# An antibody Fv against 7,8-dihydroneopterin aldolase

The starting design is an antibody Fv that lies across an acidic helix of its target, 7,8-dihydroneopterin aldolase from Imperialibacter, with the heavy chain making most of the contact. Every structure and binding effect here is computed, and none is measured.

Target sequence: MQGKIALKGLMFHSFHGVHSFERERGNDFRIDLVFQTDISKAALSDKLADTLDYEEVYQIVAEIMEVPVNLLEHLAYKISEKLFEEYTEVKILDITVAKILPPLEGRCEESSVSLVRHR

Starting design: VH: EVQLVESGGVVVQPGGSLRLSCAASGFTFSNYAMSWVRQAPGKGLEWVSLILAGTGLIYYADSVKGRFTISRDNSKNSLYLQMSSLRAEDTALYYCASRLWESIGGTIYAMDVWGKGTTVTVSS VL: DIQMTQSPSSLSASVGDRVTITCQASQVSIFNLNWYQQKPGKAPKLLIYDASKLATGVPSRFSGSGSGTDFTFTISSLQPEDIATYYCQQQYKRLRTFGPGTKVDIK

Computed backbone of the complex, before any changes:
């Protein structure tokens, strides 16, 4: 039984970006994650140990967000790499990394990168 | 100039409590993760605790869980370690240190900053 | 629990010698191994981060290599000012673990 497990709207204040003021003041970021995996074991057993540990996923993402990088593409790549390394049973990962109210001269709600990775 | 200055180390009895402080200056304290690291006399380095800047997530070494509490006050540029149920094996020089991360797109921040430490002695 | 080992526990070498220290972790550490130098009575100083990257201002005679669980730190030509204890340090998930240290002396 293939299913989707999602953690959407993980919010961080972090210092990613190419501009010096971004490294000093930071920006708000949103991380959305959708894991495609077999959910049969958890669905049948009703046991917490048989599903993804959401607290552990959050902690992995938080530690990556602590260290600045230049590009949203690189950030999405780093997060997806670590999640595939830690969760070998996940076949497909959909990740969105969004910078909220990005520093453009115009008004913009977010700039984002979305990618889908297959194992 | 970047500085970390620890204080509060004294001689205490087993089972006692103590609060260590670390005053930071010369950098934007609120942006960086902070750690406590200790070194028993004649021994190696032992990580004690970490607090992240962004989320405020807190981590402890197994040897101190349930007995030590890390905290920070960004308005005072200060890091704290509240210690309780102290044991002889907690005798050490306690350092505060900033988390190292690589600078991107500008001047490299040498944020691997260590204080000189403050000595805690647990003795009856 | 993550355990680290270092070899040797101590060494003596002559000025100009190549010095090699190894560090082994009980868990896989792909990108999070660091090397520190601690001189007597001083706080530790970061030399190498992410296994092989030289920290700013660190002389090029210091280098690091390795991956997985096995890591090597090298001083290509030992100098008198390199007398110190050297520690490896792994960050794995929520834990940071130091090796036991290697004391380096001059003959």
């Amino acid at each position: 039984m293939q299913g989707k497990i999602a953690l959407k709207g993980l919010m961080f204040h972090s210092f990613h970006g190419v501009h010096s003021f971004e490294r000093e003041r930071g920006n708000d970021f949103r991380i959305d994650l959708v894991f495609q995996t077999d959910i049969s074991k958890a669905a049948l057993s009703d046991k917490l140990a048989d599903t993804l540990d959401y607290e552990e996923v959050y902690q992995i993402v938080a530690e990556i967000m602590e260290v600045p990088v230049n590009l949203l593409e690189h950030l999405a790549y780093k997060i997806s790499e670590k999640l595939f390394e830690e969760y070998t049973e996940v076949k497909i990962l959909d990740i969105t990394v969004a910078k909220i109210l990005p520093p453009l001269e115009g008004r913009c709600e977010e700039s984002s990168v979305s990618l889908v990775r297959h194992r | 100039e970047v500085q970390l200055v620890e204080s509060g180390g004294v001689v205490v009895q087993p089972g006692g409590s103590l609060r260590l402080s670390c005053a930071a200056s010369g950098f934007t304290f609120s942006n960086y993760a902070m750690s406590w690291v200790r070194q028993a006399p004649g021994k190696g380095l032992e990580w004690v605790s970490l607090i992240l800047a962004g989320t405020g997530l807190i981590y402890y070494a197994d040897s101190v869980k349930g007995r030590f509490t890390i905290s920070r006050d960004n308005s005072k540029n200060s890091l704290y370690l509240q210690m309780s149920s102290l044991r002889a094996e907690d005798t050490a020089l306690y350092y505060c240190a900033s988390r190292l991360w690589e600078s991107i797109g500008g001047t490299i921040y040498a944020m691997d900053v260590w204080g000189k430490g403050t000595t805690v002695t647990v003795s009856s | 629990d993550i355990q680290m080992t270092q070899s040797p526990s101590s060494l003596s070498a002559s000025v100009g010698d190549r010095v090699t220290i190894t560090c082994q972790a009980s868990q896989v550490s792909i990108f999070n191994l660091n090397w520190y130098q601690q001189k007597p009575g001083k706080a530790p100083k970061l030399l190498i981060y992410d296994a092989s990257k030289l920290a700013t201002g660190v002389p090029s005679r210091f280098s690091g290599s390795g991956s997985g669980t096995d890591f090597t730190f090298t001083i290509s030509s030992l100098q008198p000012e390199d007398i110190a204890t050297y520690y490896c340090q792994q960050q794995y998930k929520r834990l940071r673990t130091f090796g036991p240290g290697t004391k380096v002396d001059i003959k």

Numbering runs sequentially along each chain, not by an antibody scheme. Binder residues carry VH or VL, and unprefixed residues belong to the target.

CDR-H2 covers the helix: VH L52 rests on E63 and E66, the VH A53 backbone hydrogen-bonds to E66, VH L57 lies against Y58 and Q59, and VH Y59 hydrogen-bonds to E63. Nearby, VH T55 meets F12 and VH N31 meets F15. In CDR-H3, VH W101 covers V67 and P68, while VH I104 reaches R23 and V69. From CDR-L3, VL K93 forms a salt bridge with E56 and VL R94 hydrogen-bonds to Q59.

Each mutant is built on the best design so far, the current lead, and compared with it.

## The heavy-chain loops around E66 and P68

Is predicted binding increased, decreased or unchanged by VH L52G/R99S/W101H? Decreased, so the starting design remains the current lead. The mutant has no reliable modelled pose, leaving only the old contacts to reason from. Glycine removes the leucine side chain that covers E63 and E66, serine removes a positive charge near E66, and histidine offers less surface than tryptophan to V67 and P68. Any of these could contribute.

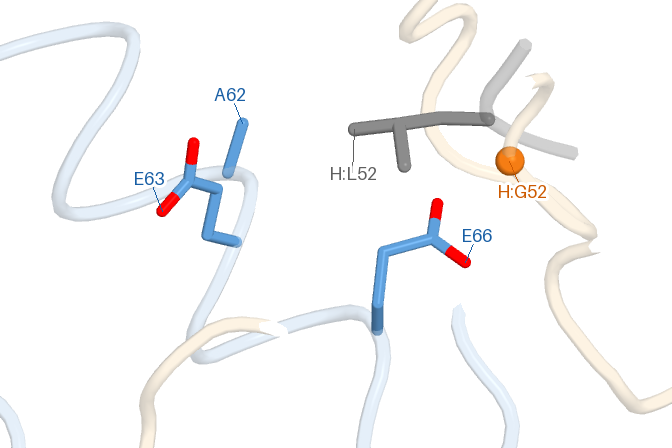
VH L52G is shown beside target A62, E63 and E66, with the old side chain in gray, the new in orange and target residues in blue. These views use one predicted model apiece and draw its polar contacts as dashes; the text counts only contacts that most of the models share.

Gain, loss or no change in predicted binding from VH N31R/I104V with VL Y92H? Gain, and this becomes the current lead. VH R31 keeps the contact with F15, extends to E24, and hydrogen-bonds to the backbone of R23 and E24. Arginine suits such a spot, with a long stem to lay against a ring and a tip that donates hydrogen bonds. VH V104 only grazes the target, VL H92 makes no lasting contact, and VH W101 comes off P68. The arginine is the likeliest contributor, though it is not tested alone.

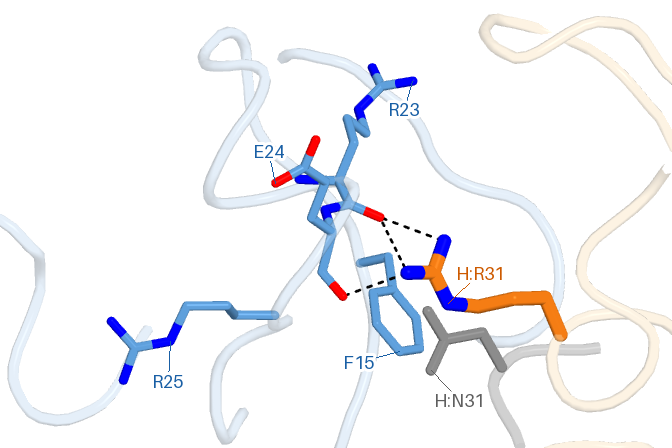
VH N31R is shown with target F15, R23, E24 and R25.

If we introduce VH S103D/V104I, does predicted binding go down? Yes, it drops, and both replacements are discarded. VH D103 brushes P68 just as the serine does, and the restored isoleucine finds no stable contact, although VH Y59 settles against E63. These contacts explain little. An added negative charge may be unwelcome near so acidic a surface.

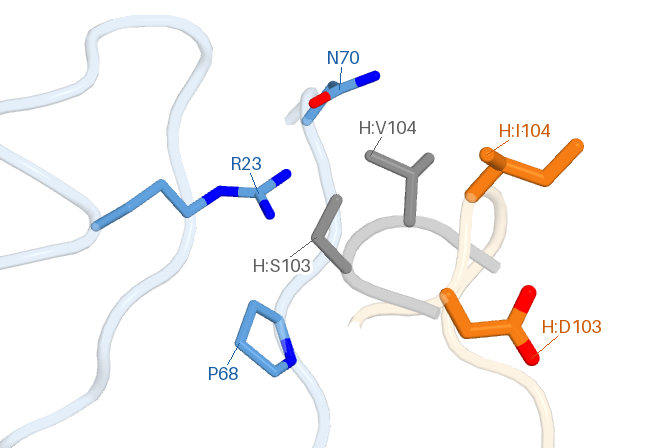
VH V104I and S103D are shown with target R23, P68 and N70.

How would you classify the predicted effect of VH A53E/R99Q on binding? Greatly decreased, with no dependable pose, so the current lead stands. VH A53 sits close enough to E66 to bond through its backbone, and a glutamate there would bring like charges together. Glutamine at VH 99 also removes a nearby positive charge. Repulsion is a reasonable inference, but the two effects cannot be separated.

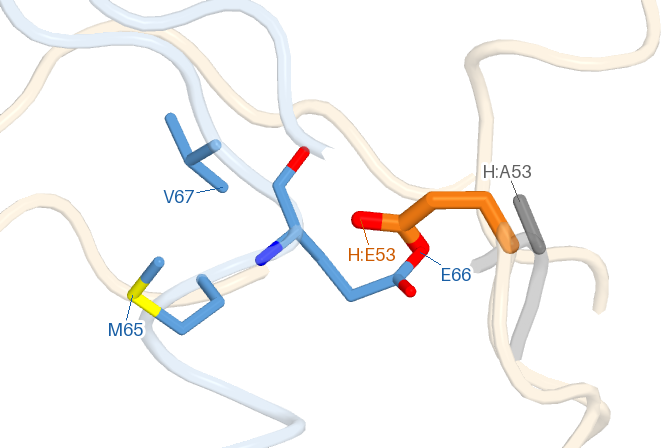
VH A53E, laid onto the earlier design's pose, is shown with target M65, E66 and V67.

## The patch around S14 and F15

Does the prediction show a gain, a loss or no change for VH G54L with VL Q91S? A gain, and both are carried forward. VH G54 offers only a backbone hydrogen bond to E66. Leucine keeps that bond and adds a side chain that nestles against S14, F15 and E66. VL S91 merely gives up a faint touch on E63, so the new nonpolar packing probably accounts for the improvement.

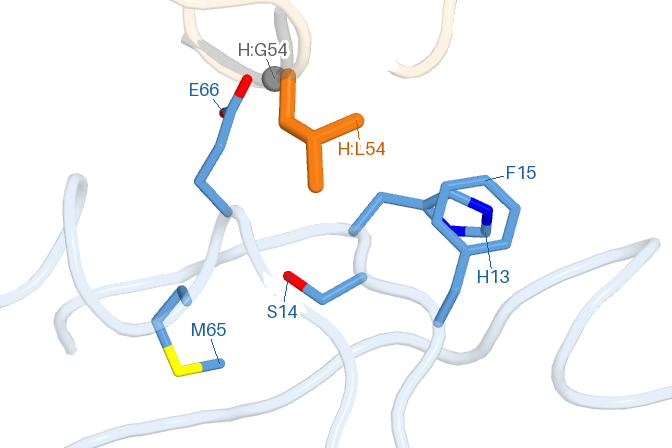
VH G54L is shown with target H13, S14, F15, M65 and E66.

Suppose we make VH R31N/L54Q/I58T with VL N32P: is binding expected to fall? Yes, steeply, and we keep the current lead. VH N31 still meets F15 but loses the hydrogen bond to the R23 backbone. VH Q54 preserves the packing and adds hydrogen bonds to S14 and the E66 backbone. Neither VH T58 nor VL P32 holds the target. Elsewhere, VL I30 gains a backbone bond to K82, while VH Y59 leaves Q59 and the salt bridge from VL R96 to E63 breaks. New hydrogen bonds need not pay off, since polar groups must shed water to form them.

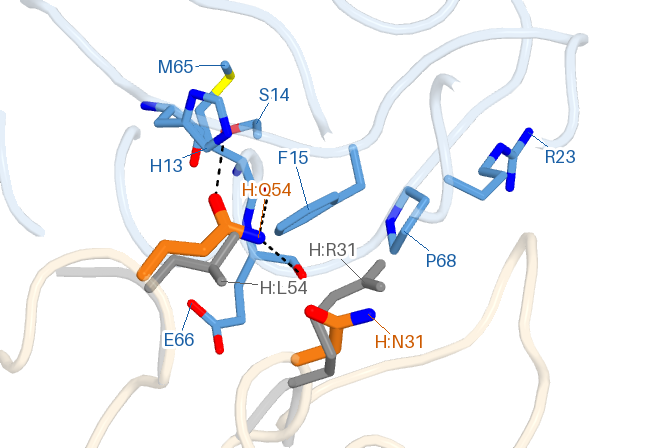
VH L54Q and R31N are shown with target H13, S14, F15, R23, M65, E66 and P68.

Do VH R31F/A53Y leave modelled binding increased, decreased or unchanged? Sharply decreased, and neither is kept. We might expect phenylalanine to stack on F15, but it makes no persistent contact and cannot replace arginine's bond to R23. VH Y53 retains the backbone bond to E66 with nothing to show for its ring. A new backbone bond between VH G105 and P68 apparently does not compensate.

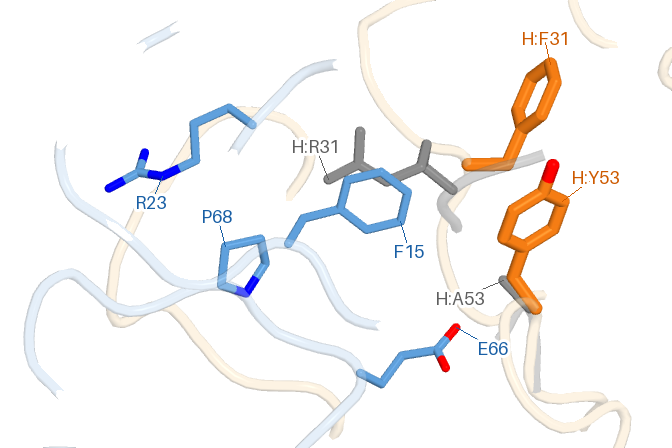
VH R31F and A53Y are shown with target F15, R23, E66 and P68.

## The light-chain edge and the central helix

Gain, loss or no change in computed binding from VH W101S/D112G with VL I30T/F31N? Gain, giving a new current lead. Neither heavy-chain position has a stable target contact before or after. In CDR-L1, VL T30 now lies against E85, while VL N31 largely gives up the phenylalanine's contact there. VL R94 gains packing on E63 and a salt bridge to E86, as VL K93 leaves E56 and VL R96 loses its bridge to E63. Shedding exposed hydrophobic groups and a negative charge may suit this acidic face, but no single replacement can take the credit.

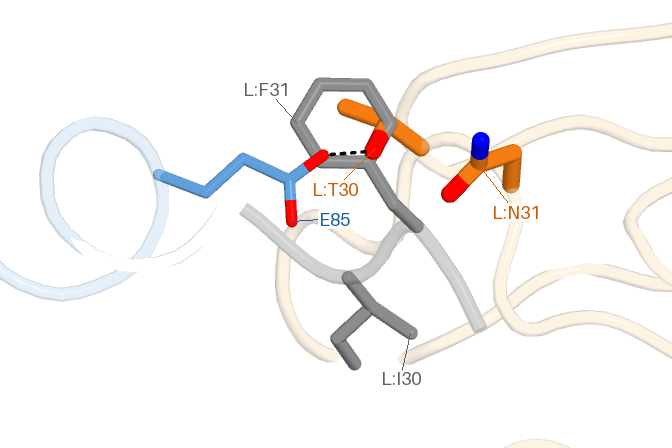
VL F31N and I30T are shown with target E85.

If we try VH R31F/T55W with VL N32W, does predicted binding go down? Yes, a long way, so the current lead is unchanged. This time VH F31 does lie against F15 and E24, but the bonds to the target backbone are gone. VH W55 meets F12, as threonine already does, and VL W32 leans on K82. VH I108 gains V67 and VL R96 regains E63, while VH L52 loses A62 and VL R94 loses E63 and E86. The added rings seem a poor trade for the arginine contacts at VH 31 and VL 94.

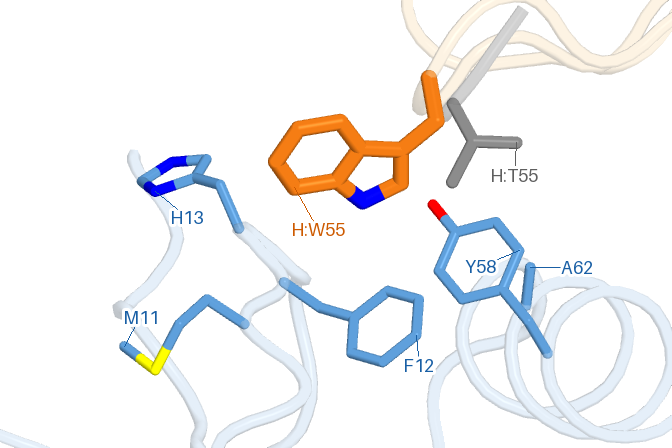
VH T55W is shown with target M11, F12, H13, Y58 and A62.

Where does predicted binding go with VH L54T/Y109F: up, down or nowhere? Far down, and the pair is dropped. VH T54 keeps the backbone bond and adds a hydrogen bond to E66, but the shorter side chain no longer covers S14 and F15. VH F109 presses on E63, which the tyrosine only skims, and VL R94 again loses E63 and E86. The result is consistent with the leucine's packing mattering, though either replacement could be responsible.

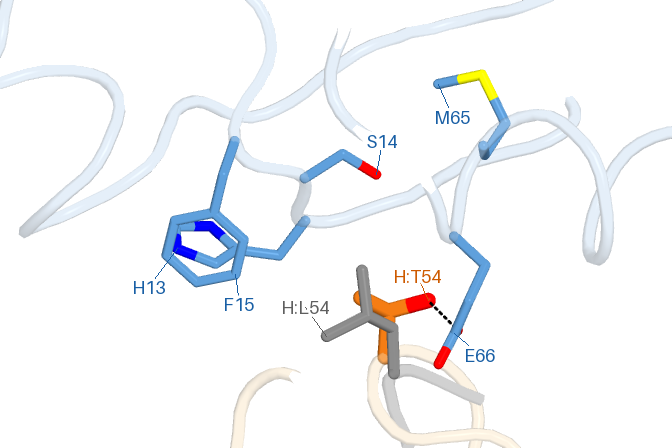
VH L54T is shown with target H13, S14, F15, M65 and E66.

Is the forecast a gain, a loss or no change for VH L52K with VL N32Q/R94Y? A large loss, without a trustworthy pose, and the current lead stays. VH L52 fits against A62, E63 and E66. Lysine looks attractive beside glutamates, but may bury its charge where a compact nonpolar group fits better. Tyrosine at VL 94 cannot form the arginine's salt bridges to E56 and E86. VL N32 has only glancing contacts with K82 and E85 to lose.

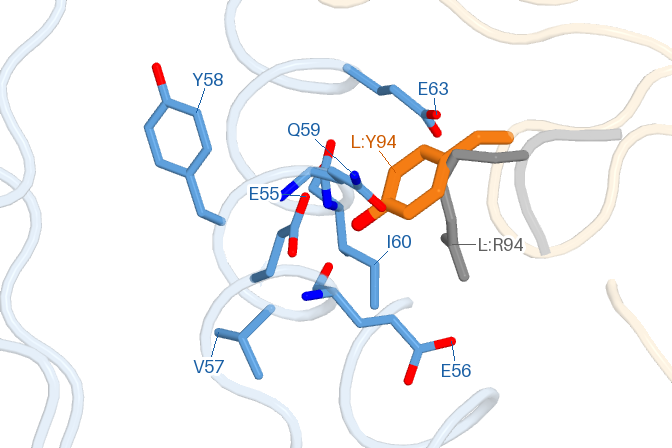
VL R94Y, laid onto the earlier design's pose, is shown with target E55, E56, V57, Y58, Q59, I60 and E63.

Would VH Y59T/R99H/T107S lower predicted binding? Yes, it drops, and none is retained. VH T59 scarcely reaches Q59 and loses the hydrogen bond to E63. VH H99 gives up the arginine's contact with V67, while VH 107 stays marginal. VL K93 trades its salt bridge to E86 for a backbone bond and packing around E86 and Y87, and VL R94 lets go of E63 and E86. The shorter side chains plausibly leave this surface less well covered.

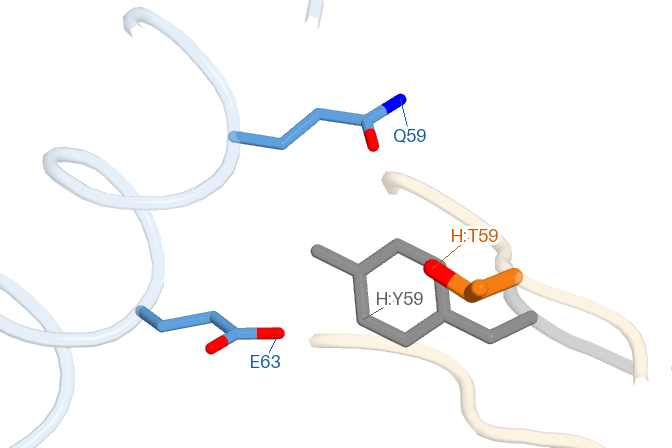
VH Y59T is shown with target Q59 and E63.

## The rim and the CDR-H3 contacts

Is computed binding increased, decreased or unchanged by VH Y59F with VL T30N? Increased, and this mutant takes over as the current lead. VH F59 loses the hydrogen bond to E63 but keeps its ring against Q59, which suggests that the ring matters more than the hydroxyl. VL N30 stays against E85 and now hydrogen-bonds to it through both backbone and side chain, an amide being a natural partner for a carboxylate. VH R99 also bonds to the E66 backbone and VL R96 bridges to E63, although VL K93 loses its bridge to E86.

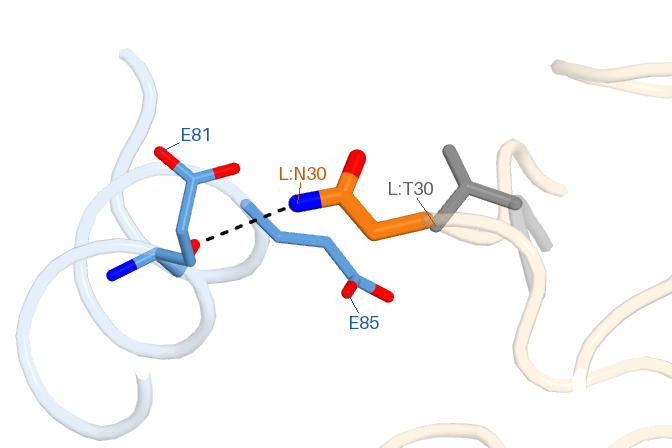
VL T30N is shown with target E81 and E85.

Gain, loss or no change in predicted binding from VH R31Y/T107V? A heavy loss, so the current lead holds. VH Y31 only brushes E24, giving up F15 and the bonds to the target backbone. VH V107 does pack against V67 and P68, VH Y109 gains E63, and VL H92 bonds to E86. However, VH R99 loses its bond to E66 and VH I108 lifts off E63 and E66. Every mutant that removes VH R31 fares much worse, which points to that arginine even though other replacements always accompany its removal.

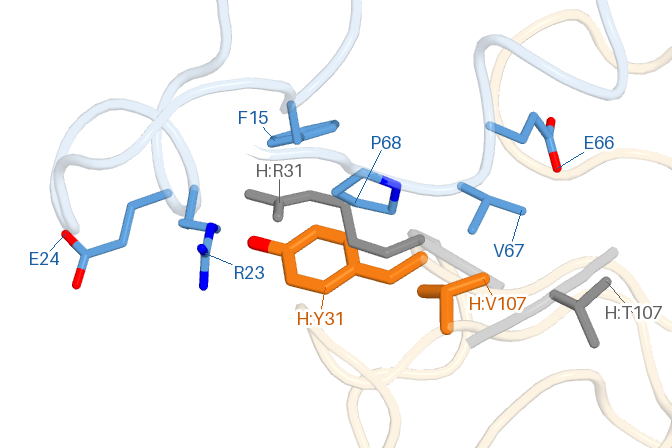
VH R31Y and T107V are shown with target F15, R23, E24, E66, V67 and P68.

If we introduce VH I108N/Y109D with VL K93Y, does modelled binding go down? Yes, markedly, and the mutant is set aside. VH N108 keeps E66 but exchanges packing on E63 for a bond to its backbone. VH D109 gives up the tyrosine's contact with K82 and places a negative charge close to E63, a likely source of repulsion. VL Y93 finds E56 and I60, but the whole pose shifts: VH R99 loses its bond to E66, and VL R94 slips off Q59 and E63.

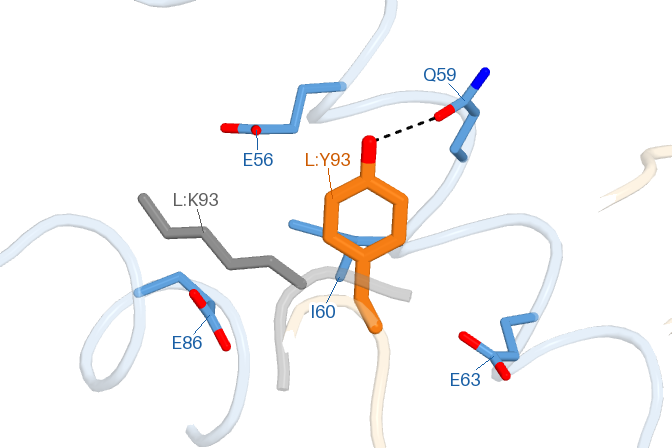
VL K93Y is shown with target E56, Q59, I60, E63 and E86.

## What the target asks of a binder

The best design overall carries VH N31R/G54L/Y59F/W101S/I104V/D112G and VL I30N/F31N/Q91S/Y92H. It is predicted to bind far better than the start, and its interface is modelled with confidence.

Final design: VH: EVQLVESGGVVVQPGGSLRLSCAASGFTFSRYAMSWVRQAPGKGLEWVSLILALTGLIFYADSVKGRFTISRDNSKNSLYLQMSSLRAEDTALYYCASRLSESVGGTIYAMGVWGKGTTVTVSS VL: DIQMTQSPSSLSASVGDRVTITCQASQVSNNNLNWYQQKPGKAPKLLIYDASKLATGVPSRFSGSGSGTDFTFTISSLQPEDIATYYCQQSHKRLRTFGPGTKVDIK

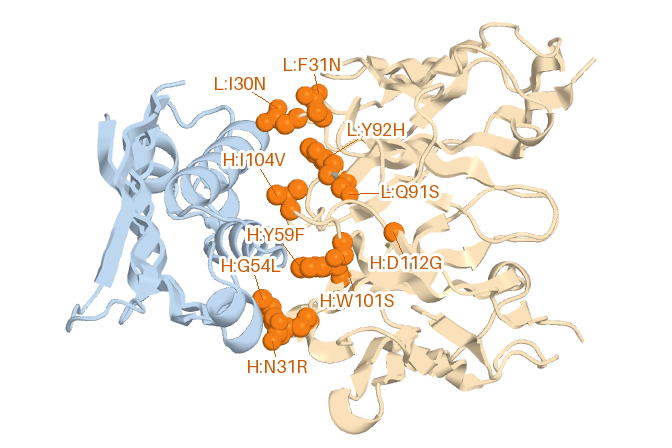
The final complex is shown with the target in pale blue, the binder in pale orange and the side chains that differ from the start as orange spheres.

The predictions favor nonpolar cover over the central helix and the neighboring F15 patch. That means leucine at VH 52 on A62, E63 and E66, leucine at VH 54 on S14 and F15, an aromatic ring at VH 59 on Q59, and isoleucine at VH 108 on E63 and E66. A small VH A53 bonds to E66 through its backbone, while VH T55, L57 and Y109 cover F12, Y58 and K82 respectively.

Around that core, they favor hydrogen-bond donors and positive charge. Arginine at VH 31 reaches the backbone of R23 and E24, and arginine at VH 99 reaches that of E66. VL R94 and R96 pair with E86 and E63, and asparagine at VL 30 holds E85.

Since replacements always come in groups, each preference is an inference. With that caution, the predictions argue against acidic side chains near E63 and E66, aromatic rings in place of the arginines at VH 31 and VL 94, and trading the leucines at VH 52 and 54 for smaller or polar residues.